Our starting design is a nanobody, a single antibody domain, set against a largely helical patch on a DUF4404 family protein from Spirosoma.

The target's sequence, possibly one domain of that protein: MNPDDQTLEEHKQQMLVFRQTMKEQHGEEFDTLLNSYKETLQTILDQMPGMAAVELADQMVDQLDADTTLDEDERELWKGLIVIAALEMDKLIDLL

The starting nanobody: EVQLVESGGGLVQAGGSLRLSCVASGITFDNHNMAWYRQPPGNERDWVATIPPHVQVYADSVKGRFTVSRDNAKNTLYLQMNSLEPEDTATYYCWDNDNNIWGQGTLVTVSS

Computed backbone of the complex, before any changes:
Amino acid sequence: MNPDDQTLEEHKQQMLVFRQTMKEQHGEEFDTLLNSYKETLQTILDQMPGMAAVELADQMVDQLDADTTLDEDERELWKGLIVIAALEMDKLIDLL
Amino acid sequence: EVQLVESGGGLVQAGGSLRLSCVASGITFDNHNMAWYRQPPGNERDWVATIPPHVQVYADSVKGRFTVSRDNAKNTLYLQMNSLEPEDTATYYCWDNDNNIWGQGTLVTVSS
């Protein structure tokens, strides 16, 4: 196994742990919102040929970081939802 | 009975501005992924913008000219349209992606 394969596997495990942590903190509401975001990202990506879900997610995260009306817990919730949804859609996690 | 009702459409000269509203009733759309679409006369419905909670994503044709926002207290979605062009002429629809519910549409006509 080359080092890139081990590093990718470590990142996948980190994201799965993060997903589980967000689910434990927010319950079934997190799963519902996650599925809604996946559908929303797919709808947008259908209009943007050649864009990966993680690229779209980066743009959305930048907006969340700039939003001064969100407290830190809200920001982490929305960022987590977007990042996990994008990673799952690009098949960068749940490949196990 | 769930309804989305758009308003604010009308006739405007090129270069002008217009603000559309979409009022939801029968539901609370907090945390819903909402969107604006438009249908030019004789053409298919085109995506304009999508408004997940706290973020906005725009079609390239409207970036920098259109701004979407929501007011959860009023259960209302807004579309601010600036620097309007004749190709913006269309019936504009709001859409609740989570419930798959469309409004009735409001007509925007941009004249030269």
């Amino acid at each position: 196994m080359n080092p890139d394969d081990q590093t990718l596997e470590e990142h996948k495990q980190q994201m799965l742990v993060f997903r589980q942590t967000m689910k434990e903190q927010h319950g079934e509401e997190f799963d519902t919102l996650l599925n809604s975001y996946k559908e929303t990202l797919q709808t947008i990506l259908d209009q943007m040929p050649g864009m990966a879900a993680v690229e779209l997610a980066d743009q959305m995260v930048d907006q969340l970081d700039a939003d001064t009306t969100l407290d830190e817990d809200e920001r982490e919730l929305w960022k987590g939802l977007i990042v996990i949804a994008a990673l799952e859609m690009d098949k960068l996690i749940d490949l196990l | 009975e769930v309804q989305l009702v758009e308003s604010g459409g009308g006739l405007v000269q090129a270069g002008g501005s217009l603000r559309l509203s979409c009022v939801a009733s029968g539901i609370t759309f907090d945390n819903h992924n909402m969107a604006w679409y438009r249908q030019p006369p004789g053409n298919e419905r085109d995506w304009v913008a999508t408004i997940p909670p706290h973020v906005q994503v725009y079609a390239d044709s409207v970036k920098g000219r259109f701004t979407v926002s929501r007011d959860n207290a009023k259960n209302t979605l807004y579309l601010q349209m600036n620097s309007l062009e004749p190709e913006d002429t269309a019936t504009y629809y709001c859409w609740d992606n989570d419930n798959n519910i469309w409004g009735q549409g409001t007509l925007v006509t941009v004249s030269s």

Residues are numbered sequentially along each chain, without an antibody scheme. Every structure and every change in binding here is computed, not measured.

The binder's CDR2 loop, from T50 to V57, lies across a hydrophobic surface that includes target Y37, I44, M60, L64 and W78, while framework W47 rests on target I44, Q47 and M48. Alongside, binder N33 in CDR1 and N97 and D98 in CDR3 share hydrogen bonds to target S36 and T40. We make each variant from the best design so far, the parent.

For the binder carrying P53V, H54F and V55G, predicted association is strongly disfavored relative to the parent. These CDR2 positions had covered target Y37, M60, L64, L70 and W78. No reliable pose emerges, but losing a rigid proline and gaining a flexible glycine may loosen the loop.

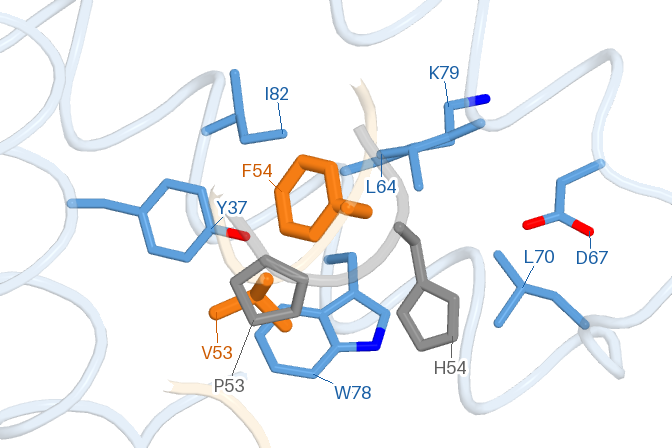
H54F and P53V laid onto the parent's pose near target Y37, L70 and W78, with old side chains gray, new ones orange and target residues blue. Only one of the repeated predictions is pictured each time, with dashes for its possible hydrogen bonds; the text goes by what most predictions agree on, which may be fewer bonds.

With N31R, H54S and Y58L introduced, predicted affinity holds steady. Binder R31 keeps the contact with target W78 and adds a salt bridge to target E29, while the smaller S54 keeps target L70 but loses W78. Binder L58 gives up a marginal contact. Gains and losses may cancel, and we keep the parent.

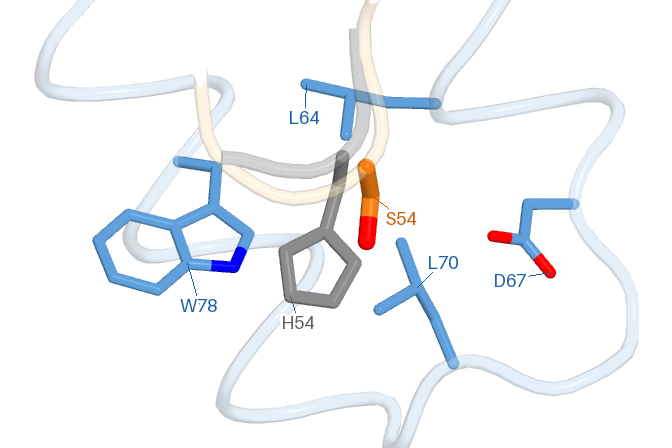
H54S beside target L64, D67, L70 and W78.

The binder bearing N31D, N33L and P53W is expected to stick about as well as the parent. The large W53 trades target W78 for a broader patch including L41, M60 and I82. That packing may offset what goes missing: L33 cannot hydrogen-bond to target S36 or T40, and D31 leaves target W78. The parent stays.

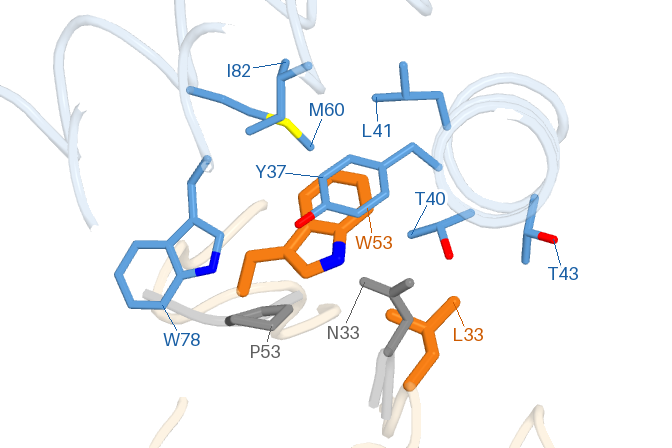
P53W and N33L among target Y37, T40, L41, T43, M60 and I82.

For N31G, P53I and H54G, modelled association is far weaker than the parent's. All three original residues touched target W78, and glycine has no side chain to offer that ring. Without a dependable pose, this remains an inference.

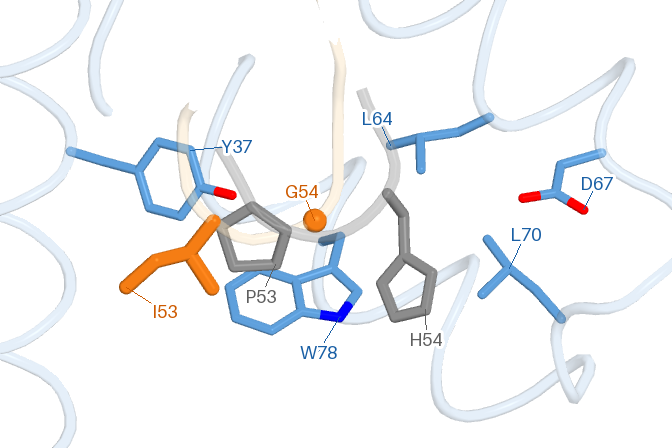
P53I and H54G near target Y37, L70 and W78.

With P53R and V55N, predicted affinity falls sharply. Binder R53 keeps target W78 but loses Y37, and N55 gains hydrogen bonds to target Q63 and the M60 backbone. Those bonds probably cannot repay the cost of putting charged and polar groups against a greasy surface.

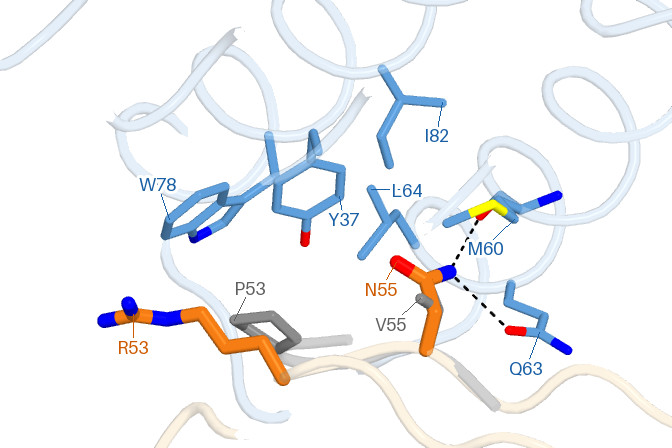
V55N and P53R among target Y37, M60, Q63, L64 and W78.

The variant bearing P53L, Q56A and N97M is predicted to stick far worse than the parent, and its placement is uncertain. Methionine cannot replace the hydrogen bond from binder N97 to target T40, though losing the proline could matter as much. Binder Q56 bonded through its backbone, which alanine retains.

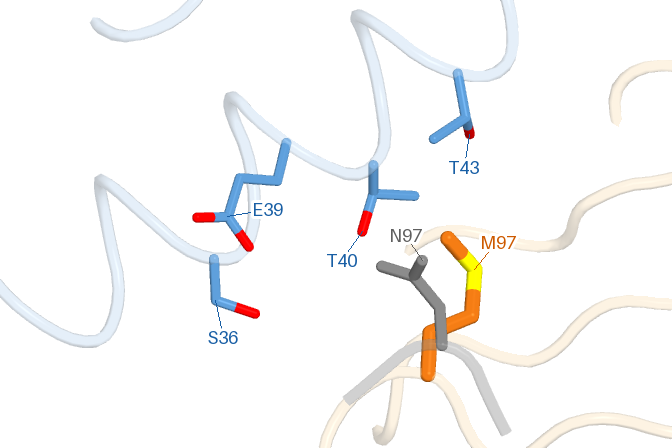
N97M beside target S36, E39, T40 and T43.

For the binder carrying N33Q, P53F and H54R, computed association is disfavored. Binder F53 preserves the proline's contacts and R54 adds a hydrogen bond to target T69, but Q33 loses target S36. Binder N31, W47 and P52 also shed contacts, suggesting that the larger side chains disturb the fit.

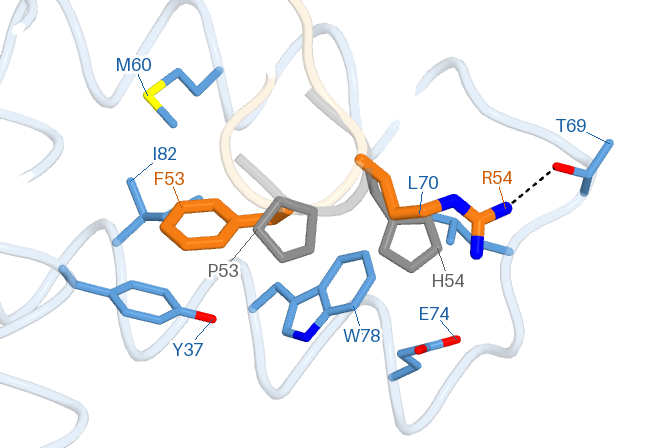
H54R and P53F near target Y37, T69, L70 and W78.

With N33H and N97Q, predicted affinity rises. Both keep their hydrogen bonds to target T40. The H33 ring now lies against target S36 and Y37, while the longer Q97 reaches target E39 and bonds to the S36 backbone. Both plausibly fit this helix more closely, although we cannot divide the credit. This pair goes forward in the new parent.

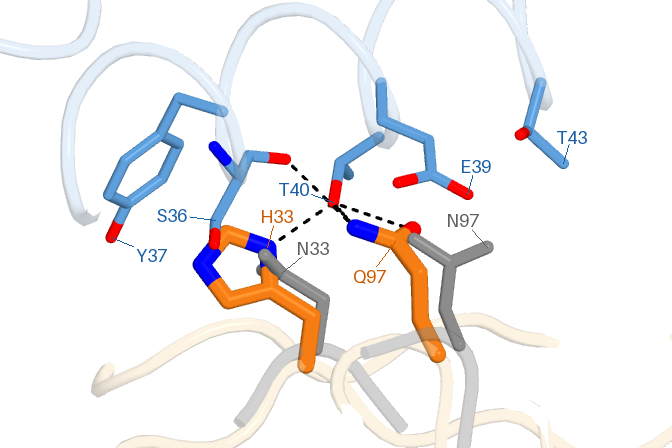
N33H and N97Q along target S36, Y37, E39 and T40.

The binder bearing D30E and N31Y is expected to stick as well as this parent. Position 30 has no lasting target contact either way, and Y31 leans on target W78 as asparagine did. The aromatic ring brings no evident advantage, and the parent stands.

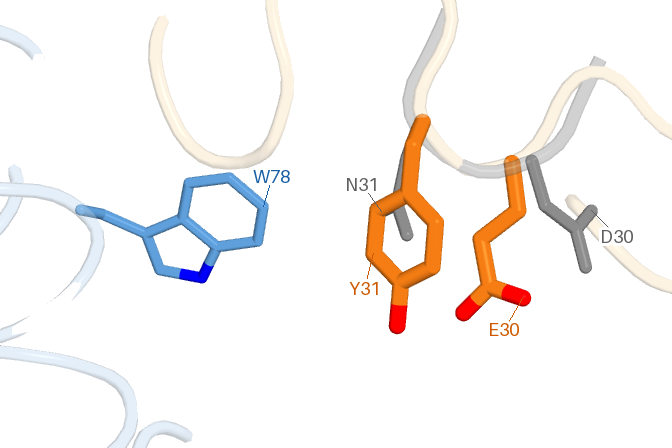
N31Y and D30E with target W78.

For the binder carrying D30E, N31Y and P52I, predicted association is strongly favored. The previous variant lacked only P52I, so that mutation makes the difference in this background. Isoleucine meets target Y37 just as proline did, but its branched side chain and freer backbone may seat the loop better. Binder H54 gains a hydrogen bond to target D67 and Q97 gains one to target S36, while P53 and D98 lose theirs to target Y37 and S36. All three mutations enter the parent.

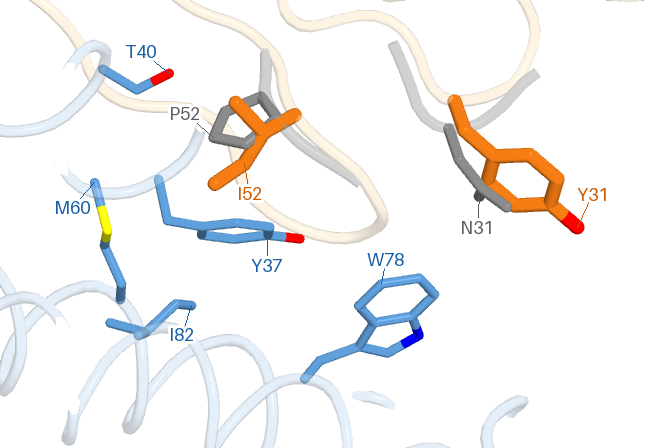
P52I and N31Y near target Y37, T40, M60 and W78.

With H33S and V55S, modelled affinity drops steeply. Binder S33 still bonds to target T40 but no longer covers S36 and Y37. Binder S55 bonds to the target M60 backbone but loses L64, and Q97 lets go of target S36 and E39. The small polar side chains seem to preserve too little packing.

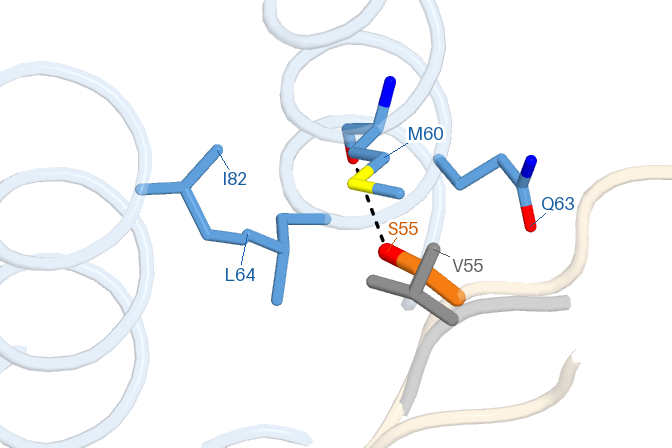
V55S beside target M60, Q63, L64 and I82.

The binder bearing T50S, I52E and P53A is predicted to stick far worse, with no trustworthy pose. A likely liability is the charge on E52, placed where isoleucine lay against target Y37. The other two mutations also trim side chains that touched target I44 and W78.

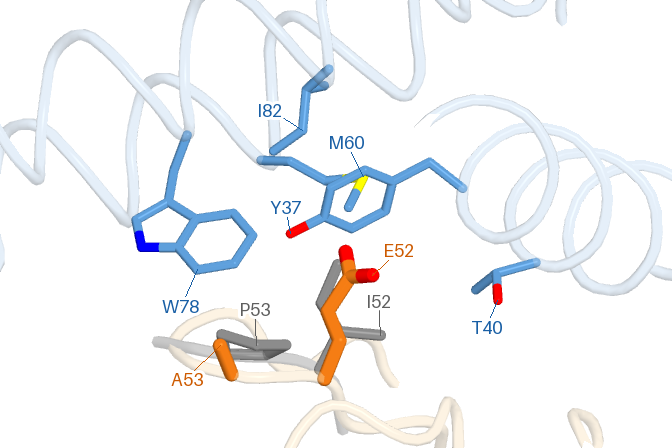
I52E and P53A near target Y37, M60, W78 and I82.

For V55A and Y58H, computed association is on par with the parent, which we retain. Binder A55 keeps target M60 and exchanges L64 for Q63, while I52 picks up target M60 and I82. Binder H58 only grazes target M48, as tyrosine did. Since alanine is tolerated, staying nonpolar may matter more at position 55 than matching valine's size.

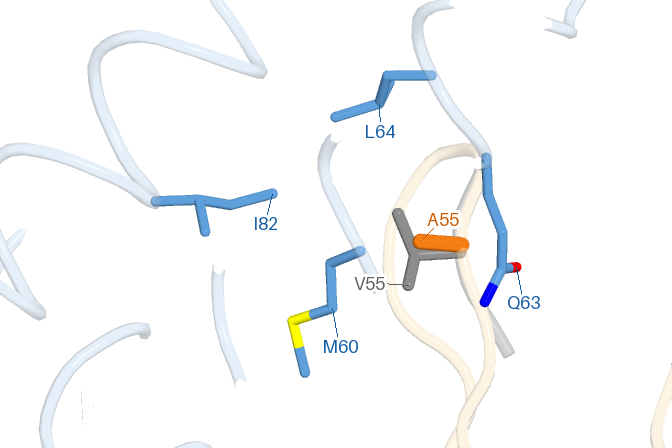
V55A beside target M60, Q63, L64 and I82.

With T50N, Y58F and Q97E, predicted affinity is essentially unchanged, and so is our parent. Binder N50 still touches target I44, and F58 makes no stable contact. Binder E97 loses target S36 but hydrogen-bonds to T40 and T43, while D98 regains S36. The polar network appears able to rearrange.

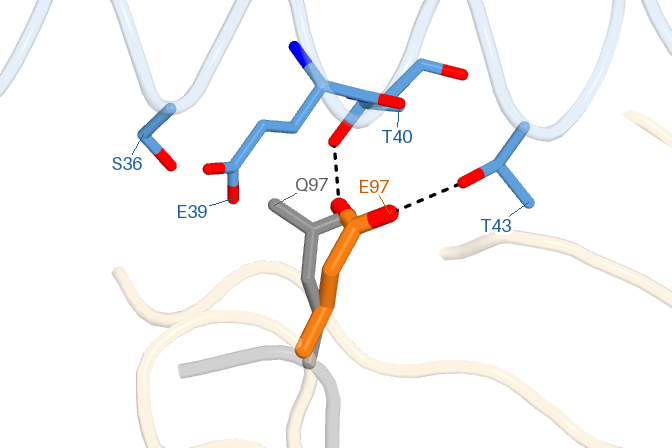
Q97E along target S36, E39, T40 and T43.

The binder bearing T50F, V55H and W95H is expected to stick far worse than the parent. Binder F50 spreads onto target T40 and T43, H55 bonds to the target M60 backbone, and H95 loses a faint contact. Meanwhile, hydrogen bonds from binder H54, Q56 and Q97 to target D67, Q63 and S36 disappear. The added bulk may push the interface out of register.

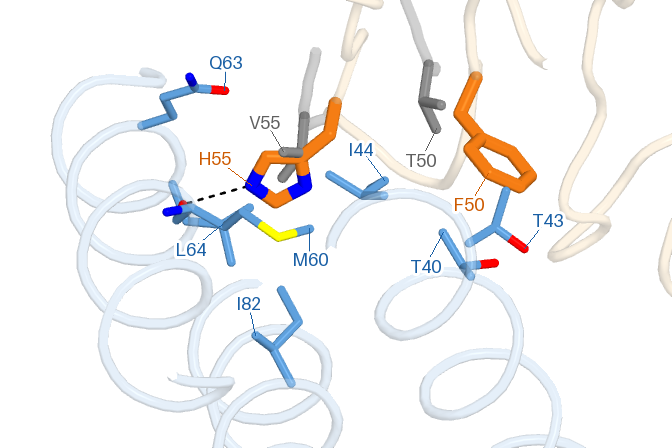
V55H and T50F among target T40, T43, I44, M60, Q63 and L64.

For the binder carrying F29I, H32A and N100D, predicted association is favored over the parent. None of these positions holds a contact with the target before or after, so direct contacts do not explain the gain. The loops may settle differently: binder I52 now touches target T40, Q97 bonds to that residue's backbone, and D98 bonds to target S36. We keep all three.

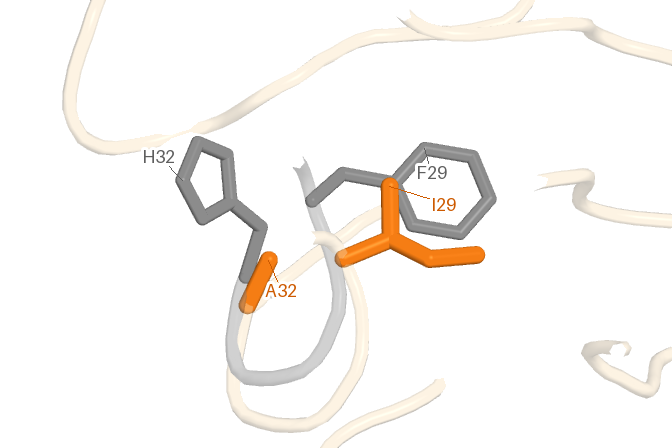
F29I and H32A, with no target residue close enough to be drawn.

That variant is the best overall, combining F29I, D30E, N31Y, H32A, N33H, P52I, N97Q and N100D. It has a confidently modelled interface and is predicted to bind far better than the start.

Its sequence: EVQLVESGGGLVQAGGSLRLSCVASGITIEYAHMAWYRQPPGNERDWVATIIPHVQVYADSVKGRFTVSRDNAKNTLYLQMNSLEPEDTATYYCWDQDNDIWGQGTLVTVSS

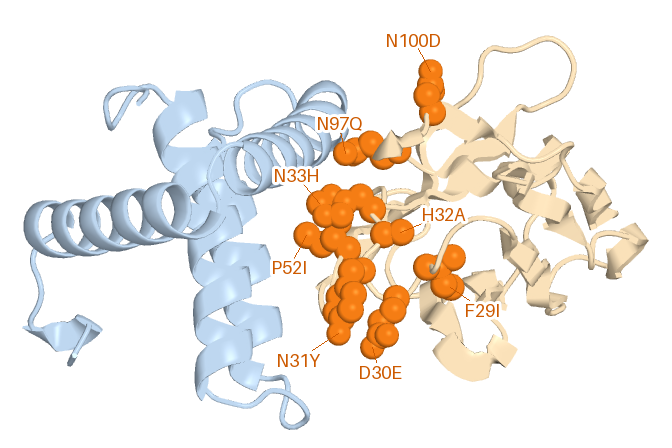
The whole final complex, with the target pale blue, the binder pale orange and side chains that differ from the start as orange spheres.

So what does this target want? The predictions favor a snug, mostly nonpolar CDR2. On the binder, that means isoleucine at 52 against target Y37, proline at 53 against target W78, and a small nonpolar residue at 55 against target M60. Binder W47, T50 and V57 cover target I44, while H54 packs on target L70 and W78 and bonds to D67. Along target S36 to T40, the predictions favor side chains that both pack and hydrogen-bond, with histidine at binder 33 and glutamine at 97, supported by D98. Binder positions 31 and 58 appear more forgiving.

They disfavor charge at 52 or 53, polar residues at 55 and glycine at 54 or 55, although each was tried alongside other mutations. Replacing P53 is risky, since only the tryptophan variant kept pace with its parent. And in these models, an extra hydrogen bond on the hydrophobic patch is no substitute for a nonpolar side chain that fits.